Client: The target is an SCP2 sterol-binding domain-containing protein from a Chloroflexota bacterium, with this sequence: MTDTTQAFFERLAARGYEPLLHSISGTIRWDIEDTGSWFVVVNNGSLTVSRDTTGADCVLACSREDFDRMVRGKQNPITLFMQGKMKITGNLGLALILQRLFPDESLSGTAQGKKERQ

The starting nanobody, numbered sequentially like the target, is: QVQLQESGGGLVQAGGSLRLSCAASGRTSDLLFIGWFRQAPGKEREFVATIESIFDRLYYTDSVKGRFTISRDNAKNTVYLQMNSLKPDDTAVYYCAAVDSSSNGGGFRKAFNYWGQGTQVTVSS

Here is the predicted structure of the unmutated complex.
Amino acid sequence: MTDTTQAFFERLAARGYEPLLHSISGTIRWDIEDTGSWFVVVNNGSLTVSRDTTGADCVLACSREDFDRMVRGKQNPITLFMQGKMKITGNLGLALILQRLFPDESLSGTAQGKKERQ
Amino acid sequence: QVQLQESGGGLVQAGGSLRLSCAASGRTSDLLFIGWFRQAPGKEREFVATIESIFDRLYYTDSVKGRFTISRDNAKNTVYLQMNSLKPDDTAVYYCAAVDSSSNGGGFRKAFNYWGQGTQVTVSS
């Protein structure tokens, strides 16, 4: 399997825990062109990655090129979804939360994110 | 169960400004996204800007960054699109659109399950 995609999921597996997802549980399937399916199981922040699970709360599908850009922080999955370059099926709320797994430099409008909620 | 009504469109000279409003009514508490799309003659609807409700993050398509600002007034259940430095290429029908937790996703057209009727913006040279 190639370089950037496999390396990303290997890093997630090695990481094992993501503090920003500490209250989140769900199974996500990534269908990335020409690399097959990658499953990420989150259990209150704990991360498990596999290639052979069925059943996902959310399925994200995109090209390998677009995935590579997301991993490098040059593109955002929500932007790709709005542009029709990513298909997100199932729990969209979970997909929003999973942005936390990618570098944040590609997001615009994050200047608003420090305000207290009203 | 959510209704969206756009207003504020019109004719403006290049370089000018307009502010669009989207009044939301109904069961608005569960919205995950609310934002703006546009459709120029002969083209498919395209994403312009959105607010997501979990982290209050703002998203813009590249061609409008620095010129358009999306915002909302929760007391009025209204989302705004401030459009500055308008160009003839911004000419389109602008649609307010939203999605709530009941959506099963898909491409953005299927995922966004609430749409307004649209408001025309025309930018003359």

Consultant: All structures and outcomes here are computed rather than measured, with each effect coming from a comparison of predicted interfaces.

Client: What does Leu32→Val do in the nanobody's CDR1?

Consultant: It is predicted to be damaging. Leucine rests against the target's Leu92 and Gly93, whereas valine only grazes its Leu96. The binder's Ile54 also loses contacts, and its Asn104 loses a backbone hydrogen bond to the target's Gly90. Valine is probably too short to reach this helix properly.

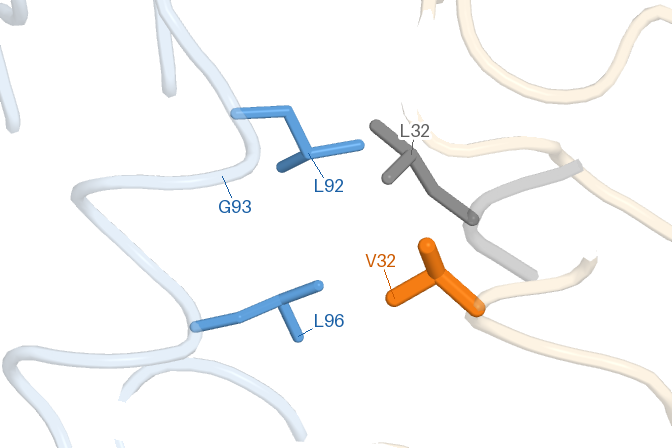
Leu32→Val near the target's Leu92, Gly93 and Leu96, with the old side chain gray, the new one orange and target residues blue. Dashes in these pictures mark polar contacts in a single prediction; the text counts only contacts that most of the models share.

Client: Back on the starting design, what about Gly106→Phe in CDR3?

Consultant: The prediction is a damaging change. Gly106 makes a backbone hydrogen bond with Ile88 in a target strand, and with phenylalanine the nanobody cannot be placed reliably. Such a close backbone approach may leave no room for a ring.

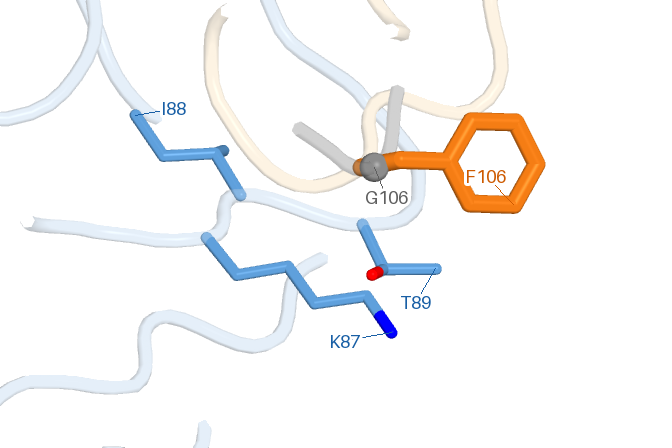
Gly106→Phe, laid onto the earlier pose, beside the target's Lys87, Ile88 and Thr89.

Client: And Ile54→Asn in CDR2?

Consultant: This replacement is predicted to be damaging. Isoleucine lies against the target's Gly93, Leu96 and Ile97, while asparagine finds no lasting partner. The binder's Leu32, Glu52 and Phe55 lose contacts too. A polar amide seems a poor match for this greasy helical surface.

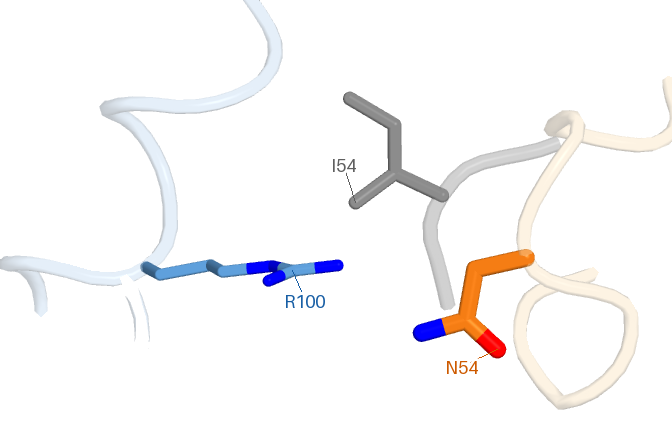
Ile54→Asn near the target's Arg100, with the old binder laid onto the new pose.

Client: How does Ser103→Phe fare in CDR3?

Consultant: It comes out as damaging in the prediction. Serine only brushes the target's Gly90 and Leu92. The ring settles against its Phe81 and Leu92, but the binder's Leu32 and Ile54 both leave the target's Gly93. The added bulk may gain local packing by disturbing the neighbouring loops.

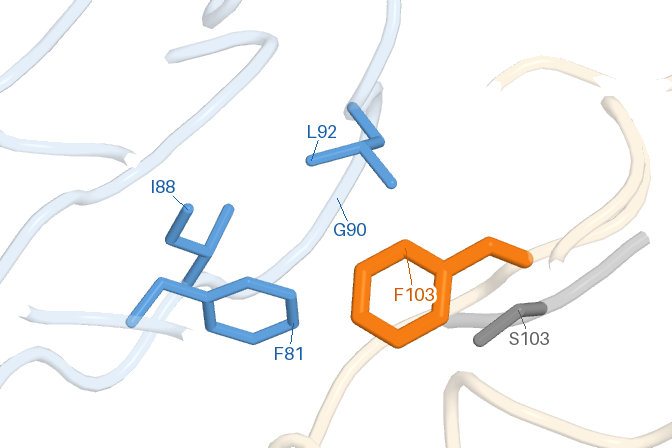
Ser103→Phe with the target's Phe81, Ile88, Gly90 and Leu92.

Client: What about Ser103→Thr at the same spot?

Consultant: That too is predicted to be damaging. Threonine keeps serine's faint contacts, but the binder's Leu32 slips off the target's Gly93, and its Asn104 loses the bond to Gly90. Even an extra methyl group appears to unsettle the fit.

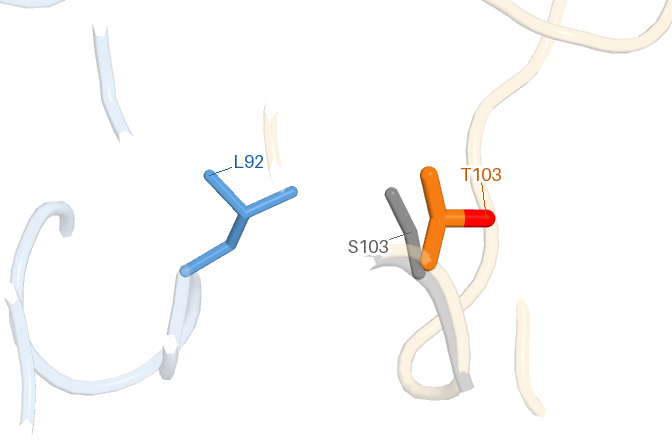
Ser103→Thr beside the target's Leu92.

Client: The next round has Leu58→Ser in CDR2. What happens?

Consultant: It is predicted to be tolerated, about level with the starting design, which stays the running best. Leucine just skims the target's Gly109 and serine has no consistent contact, so there seems little to lose.

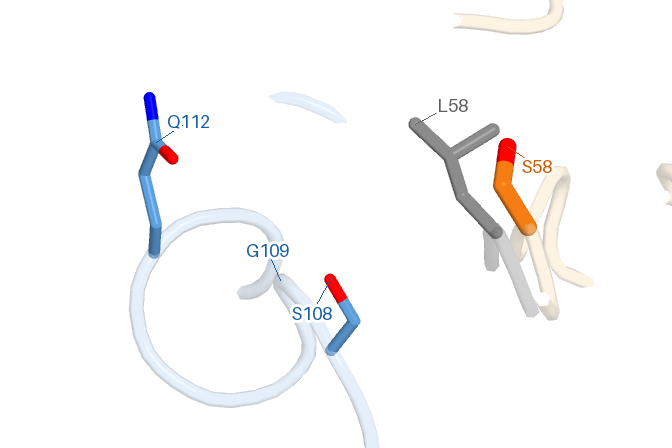
Leu58→Ser near the target's Ser108, Gly109 and Gln112.

Client: What does Gly105→Thr do in CDR3?

Consultant: The predicted effect is damaging. Glycine lightly touches the target's Ile88, Thr89, Gly90 and Leu92. Threonine adds a hydrogen bond to the Gly90 backbone and leans on Leu92, but the binder's Asn104 and Gly106 both lose their backbone bonds, and its Ile54 leaves the target's Gly93. The new contacts apparently cannot repay the lost backbone pairing.

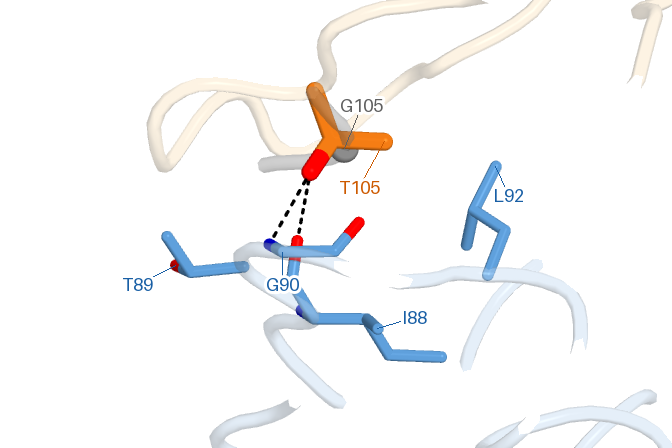
Gly105→Thr with the target's Ile88, Thr89, Gly90 and Leu92.

Client: And Arg57→Tyr in CDR2?

Consultant: This one is predicted to be advantageous, and it becomes the running best. Arginine forms a salt bridge with the target's Asp104 and touches its Leu107. Tyrosine instead lies against the target's Gln99, Lys115 and Arg117. The binder's Leu58 gains backbone hydrogen bonds to those last two, and its Tyr59 meets Arg117. A neutral ring may suit these long, partly basic side chains better than another positive charge does.

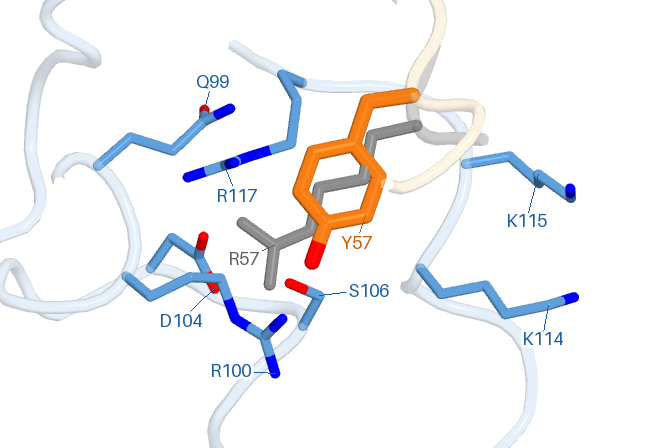
Arg57→Tyr with the target's Gln99, Arg100, Asp104, Lys115 and Arg117.

Client: With Tyr57 carried forward, what does Thr50→Tyr do in CDR2?

Consultant: It is predicted to be severely damaging. Threonine sits against the target's Met82, and the tyrosine variant has no dependable docked arrangement. The binder's Phe33, Phe47, Phe108 and Phe112 already gather around that methionine, so another ring probably overcrowds it.

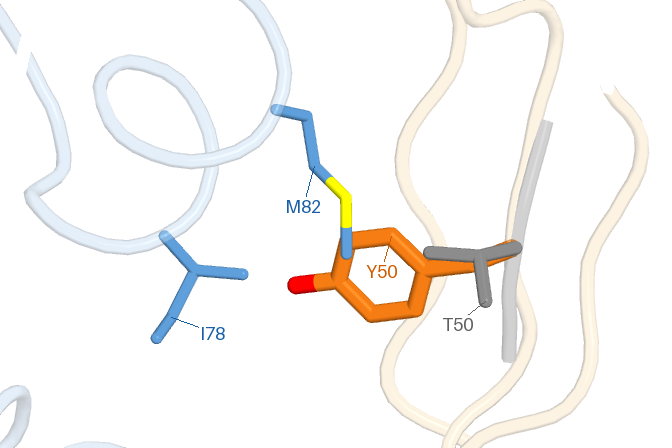
Thr50→Tyr, laid onto the earlier pose, near the target's Ile78 and Met82.

Client: How about Phe33→Pro in CDR1?

Consultant: The prediction marks it as highly damaging. Phenylalanine spans the target's Ile78, Met82 and Leu96, while proline leaves the binding geometry uncertain. Proline has little reach, lacks a backbone NH and restricts the chain, so it may spoil both the hydrophobic contact and the local fold.

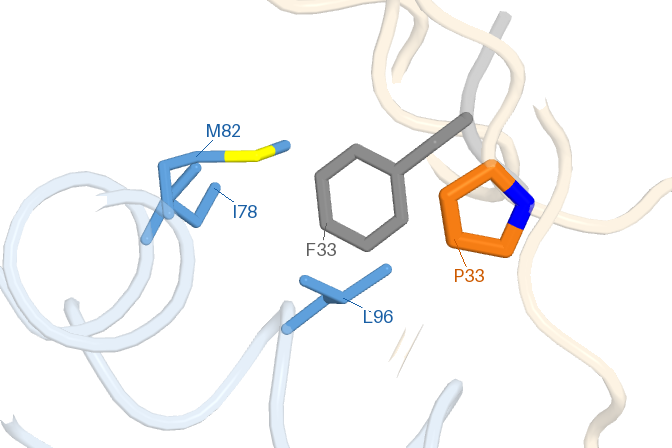
Phe33→Pro with the target's Ile78, Met82 and Leu96.

Client: What comes of Asp56→Ala in CDR2?

Consultant: It is predicted to be tolerated, with no real gain, so Asp56 stays. Either residue only grazes the target's Lys115. The binder's Lys65 gains a hydrogen bond to the target's Ser108 backbone, while its Leu58 and Tyr59 lose their newly acquired contacts with the target's tail. That suggests those tail contacts are not essential to the advantage of Tyr57.

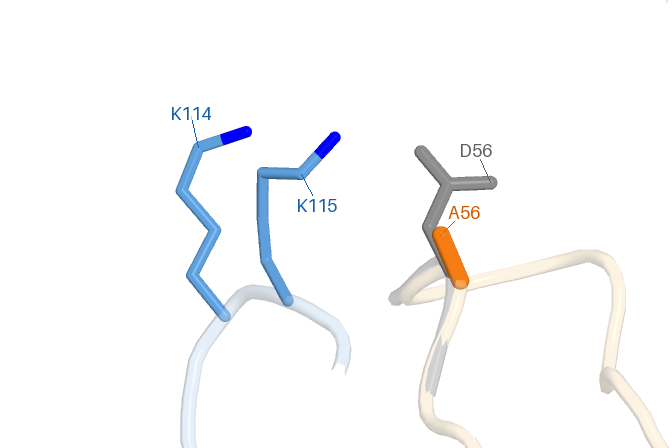
Asp56→Ala near the target's Lys114 and Lys115.

Client: This round returns to CDR3 with Ser103→Ile. How does it compare with the running best?

Consultant: It is predicted to be damaging. Isoleucine presses on the target's Leu92 where serine only brushes it, and the binder's Phe33 reaches Leu92 too. However, the binder's Asn104 loses its bond to Gly90, and its Phe108 leaves the target's Phe81. As with phenylalanine and threonine, a larger residue seems to cost contacts elsewhere.

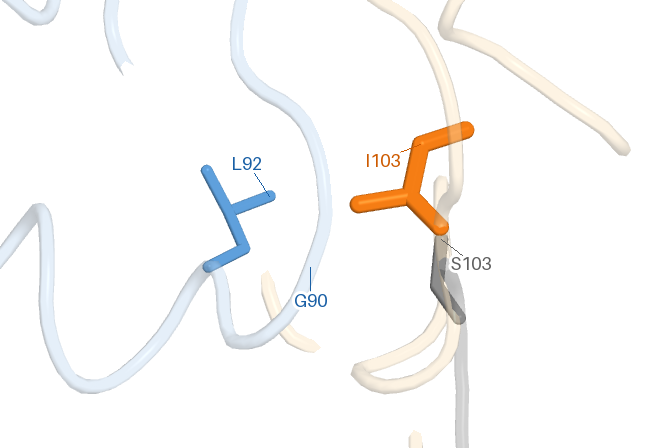
Ser103→Ile beside the target's Gly90 and Leu92.

Client: And Asp56→Glu?

Consultant: Glutamate is predicted to be tolerated, leaving the running best unchanged. Like aspartate, it makes only glancing contact with the target's Lys115. Since neither removing nor extending the acid matters much, this position looks peripheral.

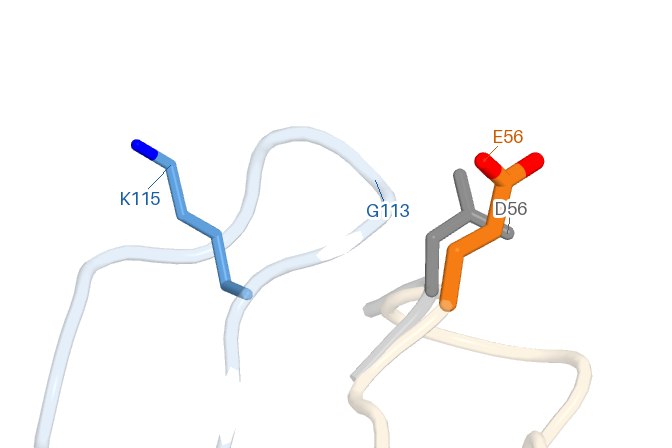
Asp56→Glu near the target's Gly113 and Lys115.

Client: What about Gly105→Ser?

Consultant: The replacement is damaging, according to the prediction. Serine still skims the target's Ile88, Thr89 and Gly90, though no longer Leu92, and the binder's Asn104 loses its backbone bond to Gly90. Threonine breaks that bond too, so the loop may need glycine's small size or flexibility here.

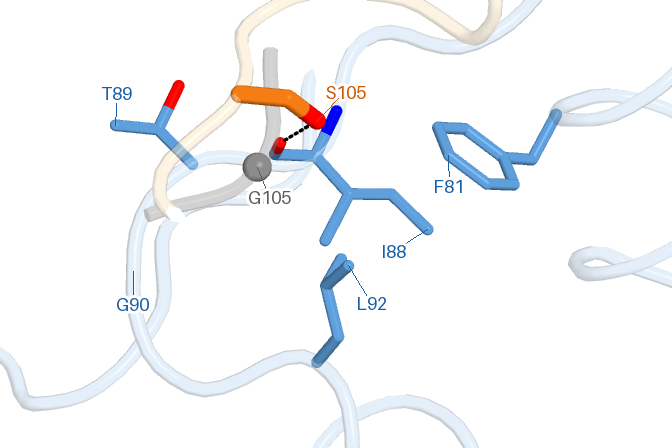
Gly105→Ser with the target's Phe81, Ile88, Thr89, Gly90 and Leu92.

Client: How does Phe112→Arg fare in CDR3?

Consultant: It is predicted to be very damaging. Phenylalanine rests on the target's Met82, and with arginine no trustworthy complex emerges. The likely cause is the exchange of a ring for a charge within a hydrophobic cluster.

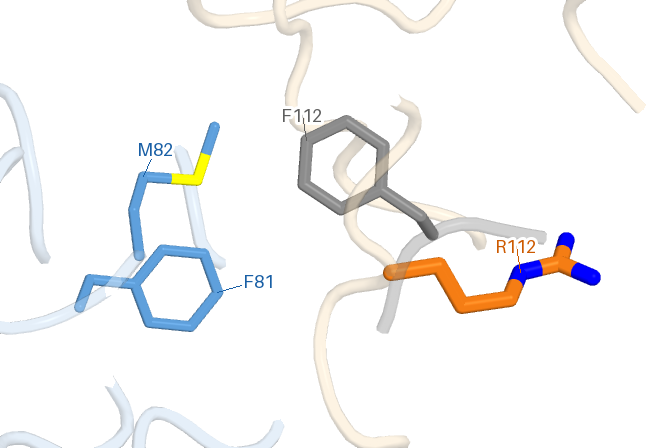
Phe112→Arg near the target's Phe81 and Met82.

Client: What does Phe33→Leu do?

Consultant: It is predicted to be strongly advantageous, and it joins Tyr57 in the running best. Leucine keeps the contacts with the target's Ile78 and Leu96 but gives up Met82. The binder's Tyr59 now reaches that methionine, and its Phe112 gains the target's Phe81. A smaller hydrophobic side chain may let the surrounding rings settle closer, while keeping the reach and ordinary backbone that proline lacks.

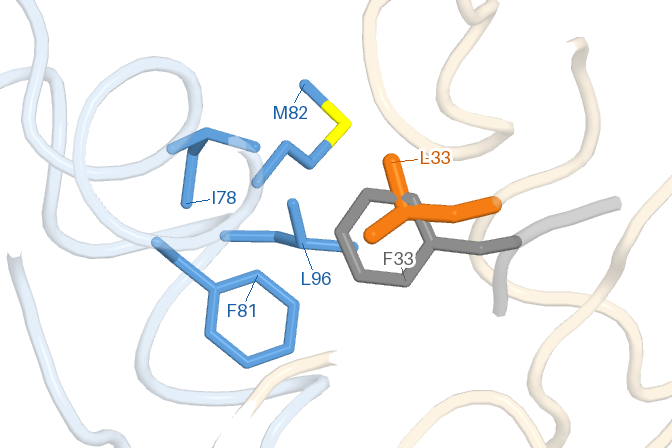
Phe33→Leu with the target's Ile78, Phe81, Met82 and Leu96.

Client: On that design, what about Tyr59→Ser in CDR2?

Consultant: The predicted result is severely damaging. Tyrosine covers the target's Ile78 and Met82 and hydrogen-bonds to its Gln99. Serine keeps Ile78 and bonds to Thr79, but loses the other two. Although the binder's Phe37 picks up Met82, its Ile54, Phe108 and Phe112 each lose a contact. The position seems to need both the ring and its far-reaching hydroxyl.

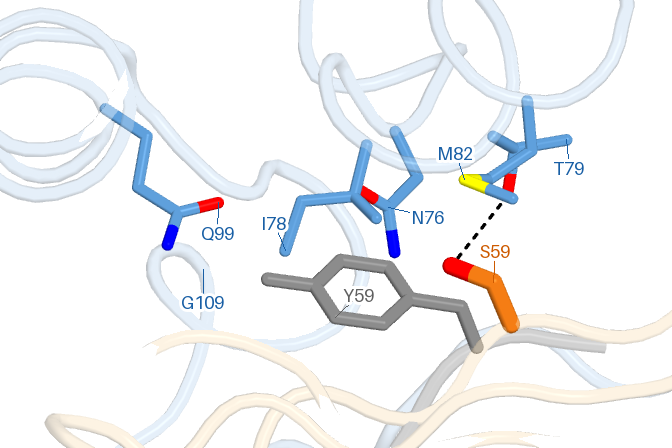
Tyr59→Ser with the target's Asn76, Ile78, Thr79, Met82 and Gln99.

Client: Which design is best overall?

Consultant: The one carrying Phe33→Leu + Arg57→Tyr, which is predicted to be far better than the start and has a confidently modelled interface. In it, Tyr57 rests on the target's Gln99 and hydrogen-bonds to its Arg100. Its sequence is: QVQLQESGGGLVQAGGSLRLSCAASGRTSDLLLIGWFRQAPGKEREFVATIESIFDYLYYTDSVKGRFTISRDNAKNTVYLQMNSLKPDDTAVYYCAAVDSSSNGGGFRKAFNYWGQGTQVTVSS

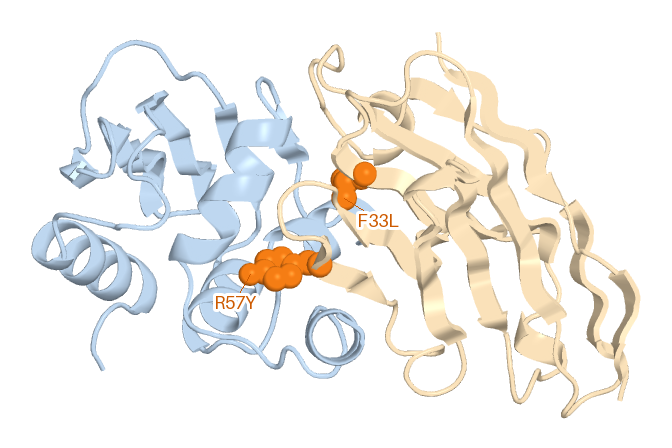
The whole final complex, with the target pale blue, the binder pale orange and the side chains of Leu33 and Tyr57 as orange spheres.

Client: So what does this target want from a binder?

Consultant: The predictions favor well-fitted hydrophobic cover over its helices. Around the target's Ile78, Phe81 and Met82, that means leucine at binder position 33, a compact Thr50, and the rings of Phe47, Tyr59, Phe108 and Phe112. Along the target's Leu92, Gly93, Leu96 and Ile97, it means the binder's Leu32, Ile54 and Phe55. Tyrosines at 57 and 59 add hydrogen bonds to the target's Arg100 and Gln99.

They also favor a slim CDR3, with Ser103, Gly105 and Gly106 apparently letting the backbone pair with the target's Ile88 and Gly90. Binder positions 56 and 58 accept the changes tried. The things to avoid are extra bulk at 50, 103, 105 or 106, proline at 33, shorter side chains at 32 or 59, and polar or charged residues at 54 or 112.